Student: The target is a Gnk2-homologous domain-containing protein from Solanaceae. Its site is a set of strands and their neighbouring loops, and the binder is a nanobody.

Target: MDPILRMEVLTTFLIIGMFWFSSFVRSEPNTKVVNYICNGNVYDKSGPFALSLAYVVEALQNVTPNQGYDYYITSPYPNDALAYGHATCNSIIEFSDCGLCLSSAKSFLLSTCDGSIGGQVEFVDCSMRYEQYSFS

Starting nanobody: QVQLVESGGGLVQPRGSLRLSCAASGFTVDEGSMSWYRQAPGKEREMVSTINAKNGNTNYSDSVKGRFTISRDNAKNTVYLHMNSLKPEDTAVYYCNAYVGDDNPWGQGTQVTVSS

Modelled complex:
């Protein structure tokens, strides 16, 4: 097979694949950052709050779309290191886009507010917040 | 006791400039993520600008982007909002807020009035 023809065939498959992929993801949430803020204090990543936080942000991502796009949660354990969370999605986006937006918000908070005892991010299409204290 | 005291508000002509100050006590301003909010009469309080504690990253609302600049001076323990190209719609009470620990203090606010 001619190397040039092989390159053209591979390029065609990549372009076709990109078009099909684009068709499957053209319904994307708007994750442009409107604002974010990280608490200036930090938690011990080897301590119990790290586990509580992981539980809360995972649940916010997975449950909020099925809870009316507005969901509060408290971690179940340990009682001396509870995490509190809240997530919202824009009411006009699709169920799957709400989940995708909150997945991005979780990743953003865990990386950008790395180690912070609290953090908040607002994207155009969703928001996520976590704290060491109850809030509403 | 964490406290924030805003100052520097006043009456200014359109296209004028003003600098707001937020003096902090009870913590150092680089320990907190610091924000400016504003509230016009009959409207909800809205975010204007934020400077994050760890990385010093700044965010601005779309309405002020390119006109306002947030900064901090650790030696004076003060956060500033430099406001340029002021418009009548910038008229509001401006509040400073700190995100540090579980207290999240607000200042008393400083009035900014932009008139022709």
């Amino acid at each position: 097979m001619d190397p040039i023809l092989r390159m053209e065939v591979l390029t065609t498959f990549l372009i076709i694949g990109m078009f099909w992929f684009s068709s499957f993801v053209r319904s994307e949430p708007n994750t442009k950052v409107v604002n974010y803020i990280c608490n200036g204090n930090v938690y011990d990543k080897s301590g119990p709050f790290a586990l509580s936080l992981a539980y809360v942000v995972e649940a916010l991502q997975n449950v909020t779309p099925n809870q009316g796009y507005d969901y509060y949660i408290t971690s179940p354990y340990p009682n001396d290191a509870l995490a509190y969370g809240h997530a919202t999605c824009n009411s006009i986006i699709e169920f799957s886009d709400c989940g995708l937006c909150l997945s991005s918000a979780k990743s953003f908070l865990l990386s950008t507010c790395d180690g912070s005892i609290g953090g908040q991010v607002e994207f155009v299409d969703c928001s996520m917040r976590y704290e060491q204290y109850s809030f509403s | 006791q964490v406290q924030l005291v805003e100052s520097g508000g006043g009456l200014v002509q359109p296209r004028g400039s003003l600098r707001l100050s937020c003096a902090a006590s009870g913590f150092t301003v680089d320990e907190g993520s610091m924000s400016w909010y504003r509230q016009a009469p009959g409207k909800e309080r809205e975010m204007v600008s934020t400077i994050n504690a760890k990385n010093g990253n700044t965010n601005y609302s779309d309405s002020v982007k390119g006109r306002f600049t947030i900064s901090r001076d650790n030696a004076k323990n003060t956060v500033y909002l430099h406001m340029n190209s002021l418009k009548p719609e910038d008229t509001a009470v401006y509040y400073c807020n700190a995100y540090v620990g579980d207290d999240n203090p607000w200042g008393q606010g400083t009035q900014v009035t932009v008139s022709s």

How do they meet?

Tutor: All structures and changes in binding here are predictions, not measurements. Numbering is sequential along each chain, with no antibody scheme. The binder's S33 in CDR1 and N52 in CDR2 hydrogen-bond to the backbone of the target's Y36–C38 strand. In CDR3, Y99 lies against target I37, C38, N39, G118, G119 and E131, and hydrogen-bonds to E131 and the backbones of G40 and G119. Each round alters the best design so far, the incumbent.

Student: What does K54E/G101H do?

Tutor: Predicted binding is greatly reduced. In CDR2, K54 bonds to the backbone of target D114, whereas glutamate, lacking a side-chain donor, finds no steady partner. CDR3's H101 keeps glycine's backbone bond to target N39 but not to N41, and binder N104 loses its bond to target Y133. Either substitution could be responsible.

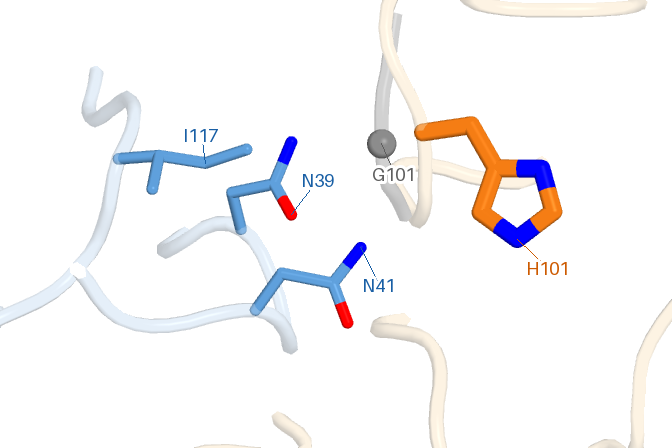
G101H, with the old residue gray, the new one orange, and target N39, N41 and I117 blue. Throughout, dashed lines are the polar contacts of just the one model drawn; a bond that most other predictions lack is treated as absent in the text.

Student: And E31Y, in CDR1?

Tutor: It comes out behind in the prediction. Both side chains only graze target G40 and N41, but binder G101 loses its bond to N41, so the cost may be indirect.

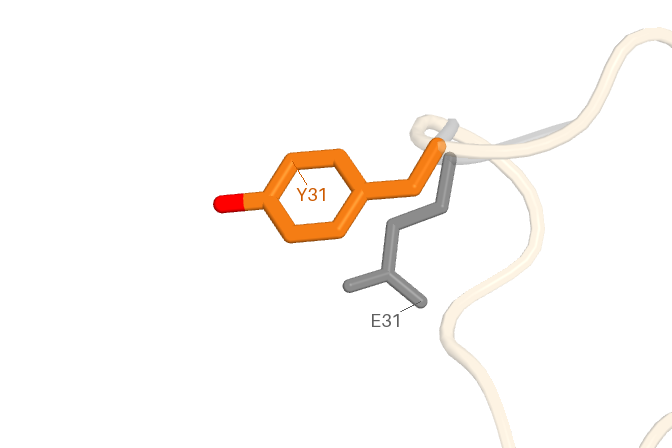
E31Y, with no target residue near enough to draw.

Student: How does S33M/G101T fare?

Tutor: It falls far behind in the prediction. S33 originally rests against target I37 and bonds to the C38 backbone, while G101 bonds to the following loop. The variant cannot be placed reliably, so crowding by the larger side chains is only a guess.

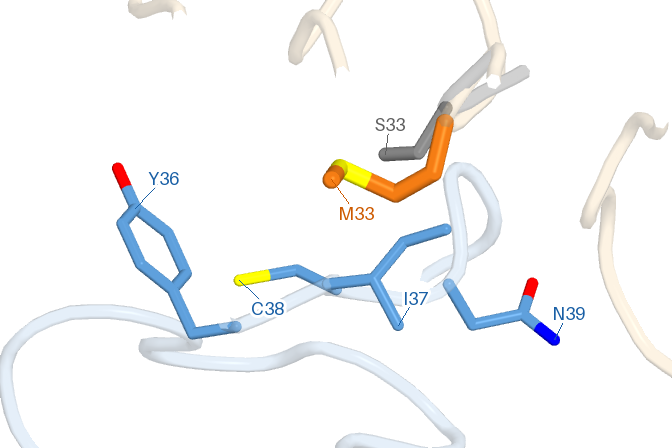
S33M laid onto the incumbent's pose, beside target Y36, I37, C38 and N39.

Student: What about S33G/Y99M?

Tutor: Predicted binding drops sharply, and no dependable pose emerges. The pair removes two hydroxyls and an aromatic ring, plausibly costing both hydrogen bonds and packing around target I37.

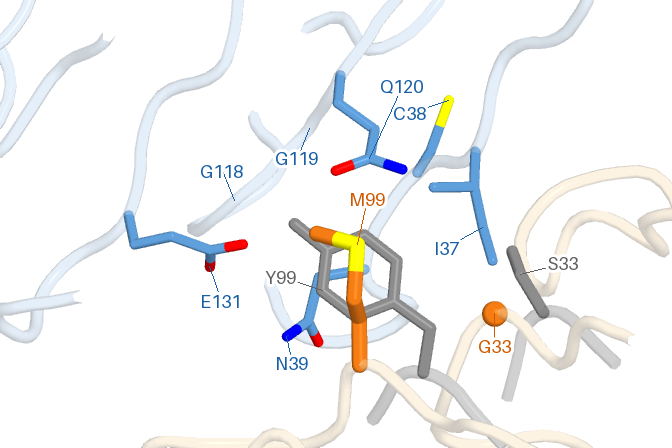
S33G/Y99M near target I37, C38, G119 and E131.

Student: What happens with N52Y alone?

Tutor: Predicted binding is much reduced. Asparagine bonds to the backbones of target Y36 and C38; tyrosine keeps the bond and packing with Y36 but misses C38. Binder T50 also loses contact with target I37. A slim amide seems to suit this strand better than a ring.

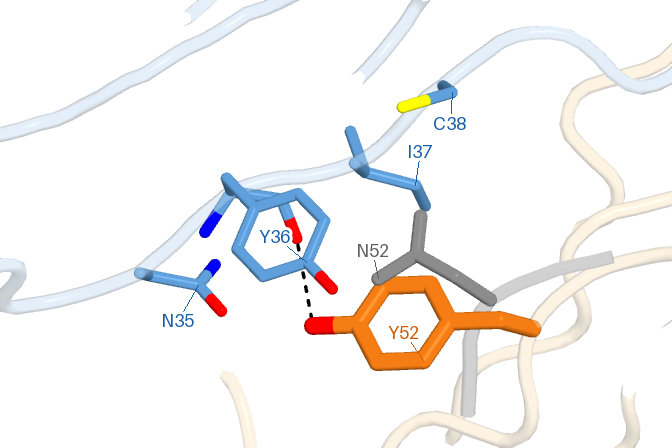
N52Y beside target N35, Y36, I37 and C38.

Student: And S33K/G101D?

Tutor: That comes out far behind in the prediction, with no trustworthy pose. Two small, hydrogen-bonded residues become charged ones, which may be costly to bury against the target.

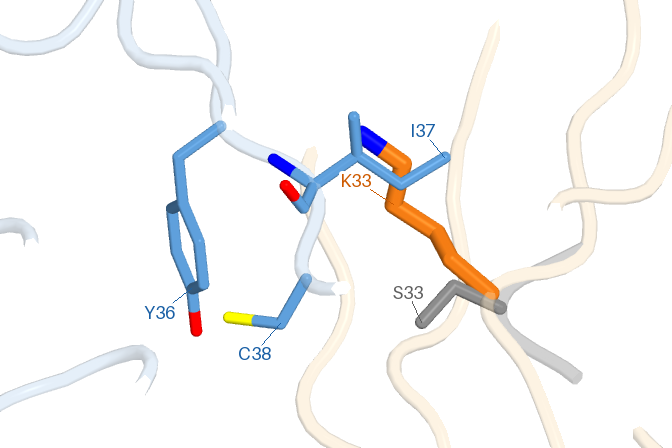
S33K overlaid on the incumbent's pose, with target Y36, I37 and C38.

Student: What comes of S33G/S35A, both in CDR1?

Tutor: A large fall in predicted binding. Glycine gives up serine's bond to target C38 and only skims I37, which binder position 35 hardly touches before or after. Binder T50 gains a bond to the target's Y36 backbone. Losing S33's contacts is the likelier cause, though this round doesn't isolate it.

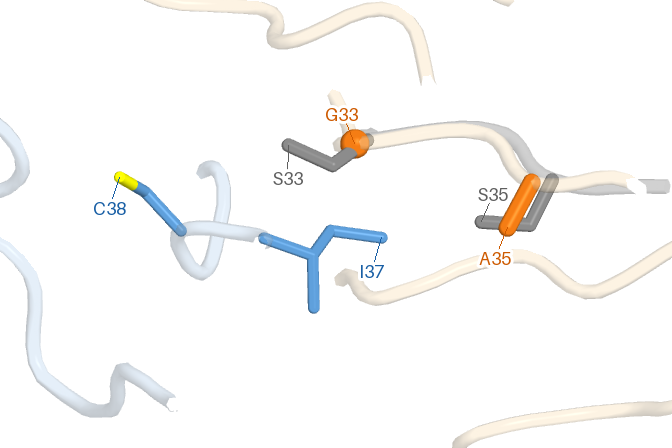
S33G/S35A beside target I37 and C38.

Student: How about K54R/Y99W?

Tutor: Predicted binding is strongly reduced. Arginine keeps the bond to target D114 and adds contacts with V42 and S116. Tryptophan covers much the same surface as tyrosine but makes none of its hydrogen bonds. Binder S33 and T50 also stop packing against target I37, and binder N104 releases target Y133. Aromatic bulk alone appears insufficient, although K54R may contribute.

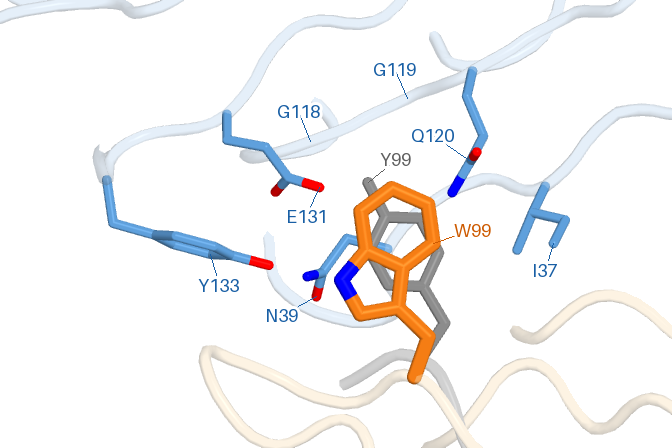
Y99W among target I37, N39, G119, Q120 and E131.

Student: And Y99N/D102L, in CDR3?

Tutor: The prediction puts it far behind, without a settled pose. Asparagine is polar but probably too short to replace tyrosine's contacts. Whether leucine preserves D102's packing against target Y133 is unknown.

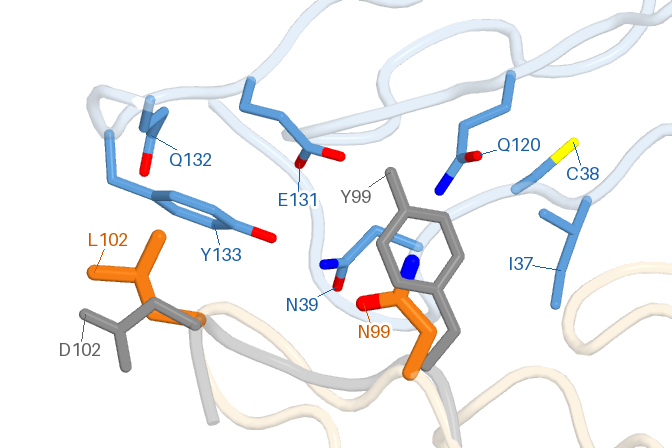
Y99N/D102L placed on the incumbent's pose, near target I37, E131 and Y133.

Student: What does T50H/Y99I give?

Tutor: A steep loss of predicted binding, and no reliable placement. Both original residues touch target I37. Histidine adds bulk in CDR2 while isoleucine lacks tyrosine's ring and hydroxyl, so either might spoil that fit.

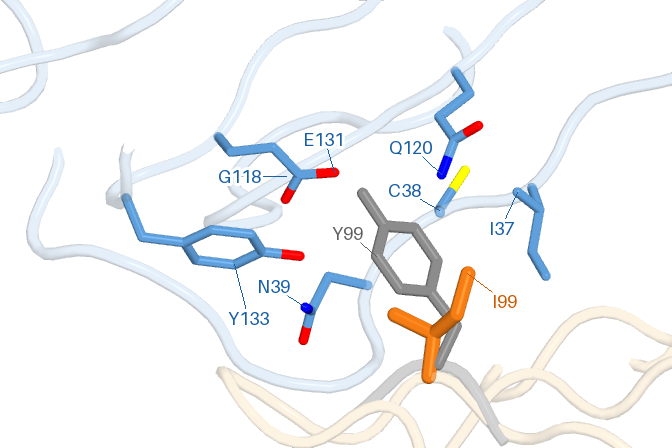
Y99I set on the incumbent's pose, near target I37, N39 and E131.

Student: And Y99H by itself?

Tutor: Predicted binding is greatly reduced, and the pose becomes uncertain. Here position 99 alone accounts for the loss. Histidine is aromatic and can hydrogen-bond, but presumably cannot span from target I37 to G119 and E131 as tyrosine does.

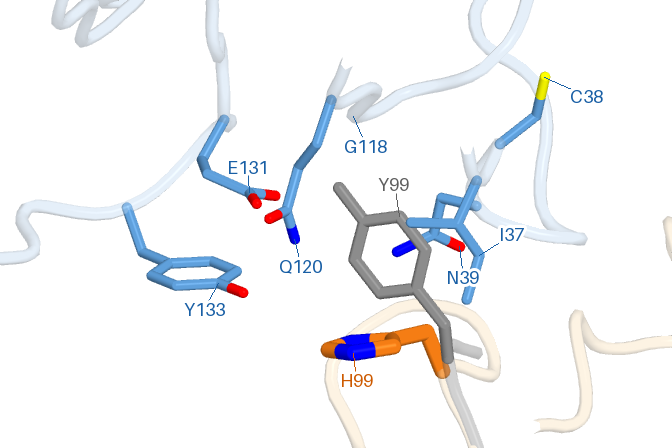
Y99H laid onto the incumbent's pose, near target I37, G118 and E131.

Student: What about S35N/Y99A?

Tutor: It lands far behind in the prediction, with no credible pose. S35 only brushes target I37, so removing Y99's ring is the more probable cause, though the two aren't separated.

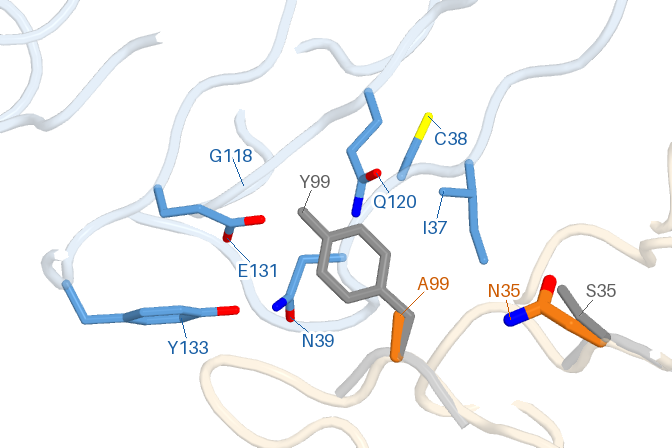
S35N/Y99A overlaid on the incumbent's pose, with target I37, C38 and E131.

Student: How does N57F/G101R do?

Tutor: Predicted binding is reduced. In CDR2, phenylalanine lies against target Y36 as asparagine does. R101 retains both backbone bonds and adds packing against target N41. Binder N52 and N59 gain contacts, but Y99 loses its backbone bond to target G40. These mixed changes don't clearly explain the result.

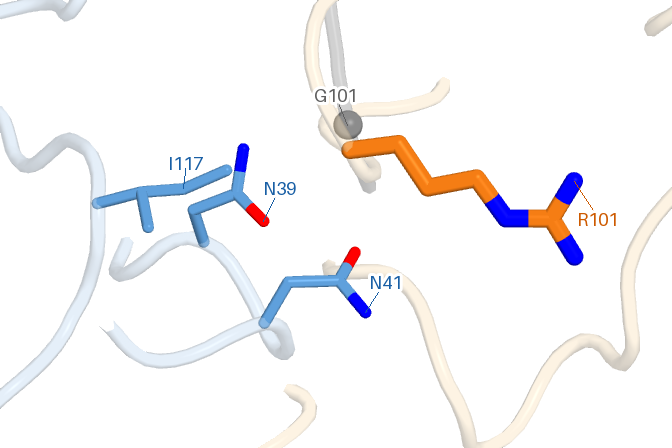
G101R beside target N39, N41 and I117.

Student: And S33R alone?

Tutor: Predicted binding falls steeply, leaving no dependable pose. Serine sits close against target I37 and C38, where a long, charged side chain probably has no room.

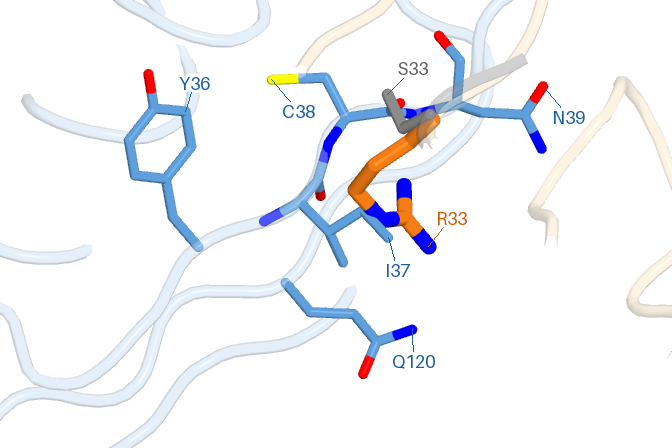
S33R placed on the incumbent's pose, near target I37, C38 and Q120.

Student: What of S33V/V100Y?

Tutor: It comes out far behind in the prediction and cannot be positioned with confidence. Valine is branched and lacks serine's hydroxyl, which may matter beside target C38. CDR3's V100 only grazes target N39–N41, but tyrosine's bulk could interfere too.

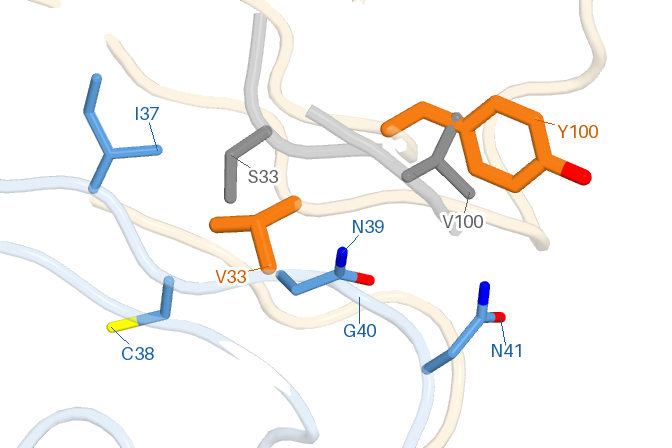
S33V/V100Y along target I37 through N41.

Student: And D102P/D103H?

Tutor: Predicted binding is essentially unchanged, so the starting design remains the incumbent. Proline only brushes target Y133, where aspartate packs, and position 103 has no steady contact either way. Binder V100 gains a backbone bond to target N41. Neither CDR3 aspartate seems essential.

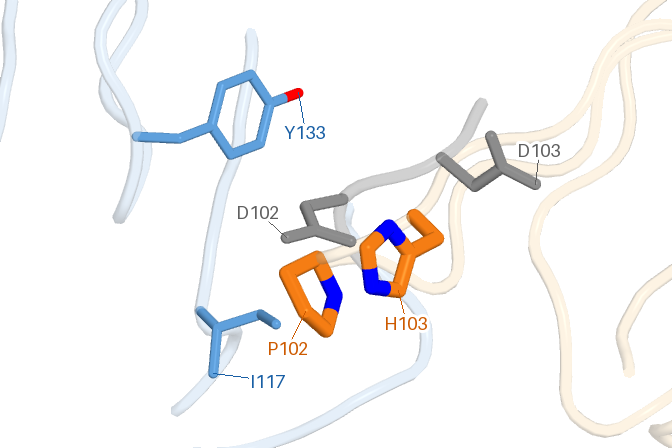
D102P/D103H near target I117 and Y133.

Student: What happens with N52Q/D102E?

Tutor: Predicted binding is improved, and this becomes the incumbent. Each side chain grows by one methylene and keeps its chemistry. Q52 still bonds to the backbones of target Y36 and C38, and E102 still rests against target Y133, while binder G101 loses its bond to target N41. Extra reach may ease the fit, but the contacts don't reveal why, or which substitution helps.

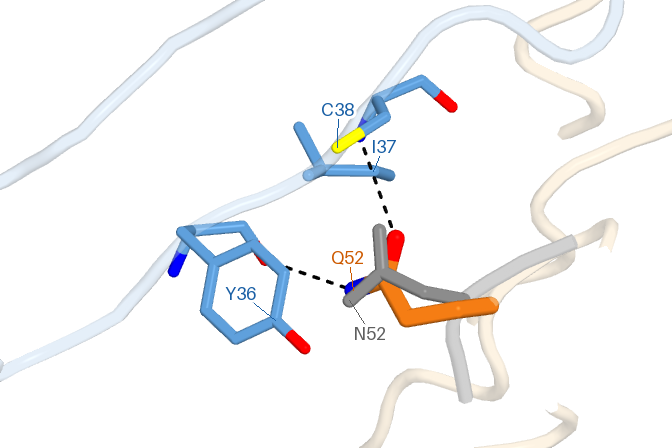
N52Q beside target Y36, I37 and C38.

Student: And adding G32Y, in CDR1?

Tutor: It comes out ahead in the prediction and is kept. Glycine skims target G40, and tyrosine merely skims N41. Elsewhere, the binder's framework D62 gains a salt bridge to target K32, and the V100 and G101 backbones gain bonds to target N39 and Y133, respectively. Bonds from binder Y99, G101 and N104 to target G40, N39 and Y133, respectively, disappear. The benefit may come from the interface resettling.

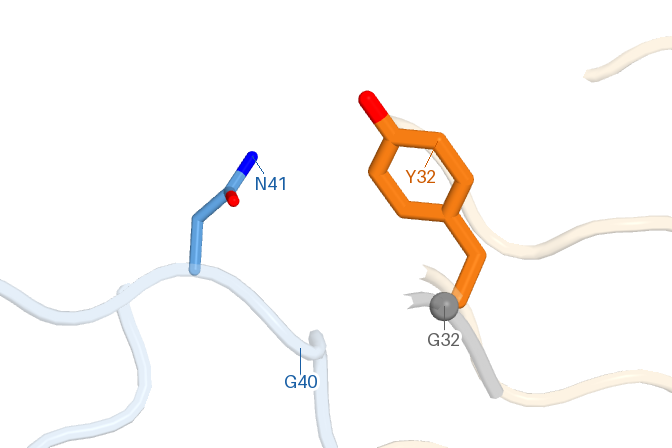
G32Y near target G40 and N41.

Student: Which design is best overall?

Tutor: The one carrying G32Y/N52Q/D102E, with better predicted binding than the start and a confidently modelled interface.

Final nanobody: QVQLVESGGGLVQPRGSLRLSCAASGFTVDEYSMSWYRQAPGKEREMVSTIQAKNGNTNYSDSVKGRFTISRDNAKNTVYLHMNSLKPEDTAVYYCNAYVGEDNPWGQGTQVTVSS

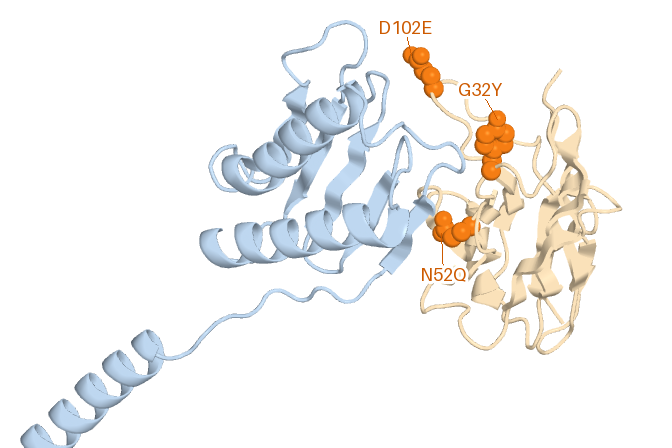
The final complex, with the target pale blue, the binder pale orange and the changed side chains as orange spheres.

Student: So what does this target want from a binder?

Tutor: The predictions favor hydrogen bonds to the backbone of its Y36–C38 strand, with snug packing around I37. On the binder, that means a small serine at 33, an amide at 52, and tyrosine at 99 to combine broad packing with bonds to target G119 and E131. The periphery allows more: tyrosine is favored at 32, and glutamate at 102 alongside Q52. The predictions argue against bulk or charge at 33, a ring at 52, and replacing Y99, even with another aromatic. Every variant replacing G101 also falls behind, though always with a second substitution, so glycine is the cautious choice there.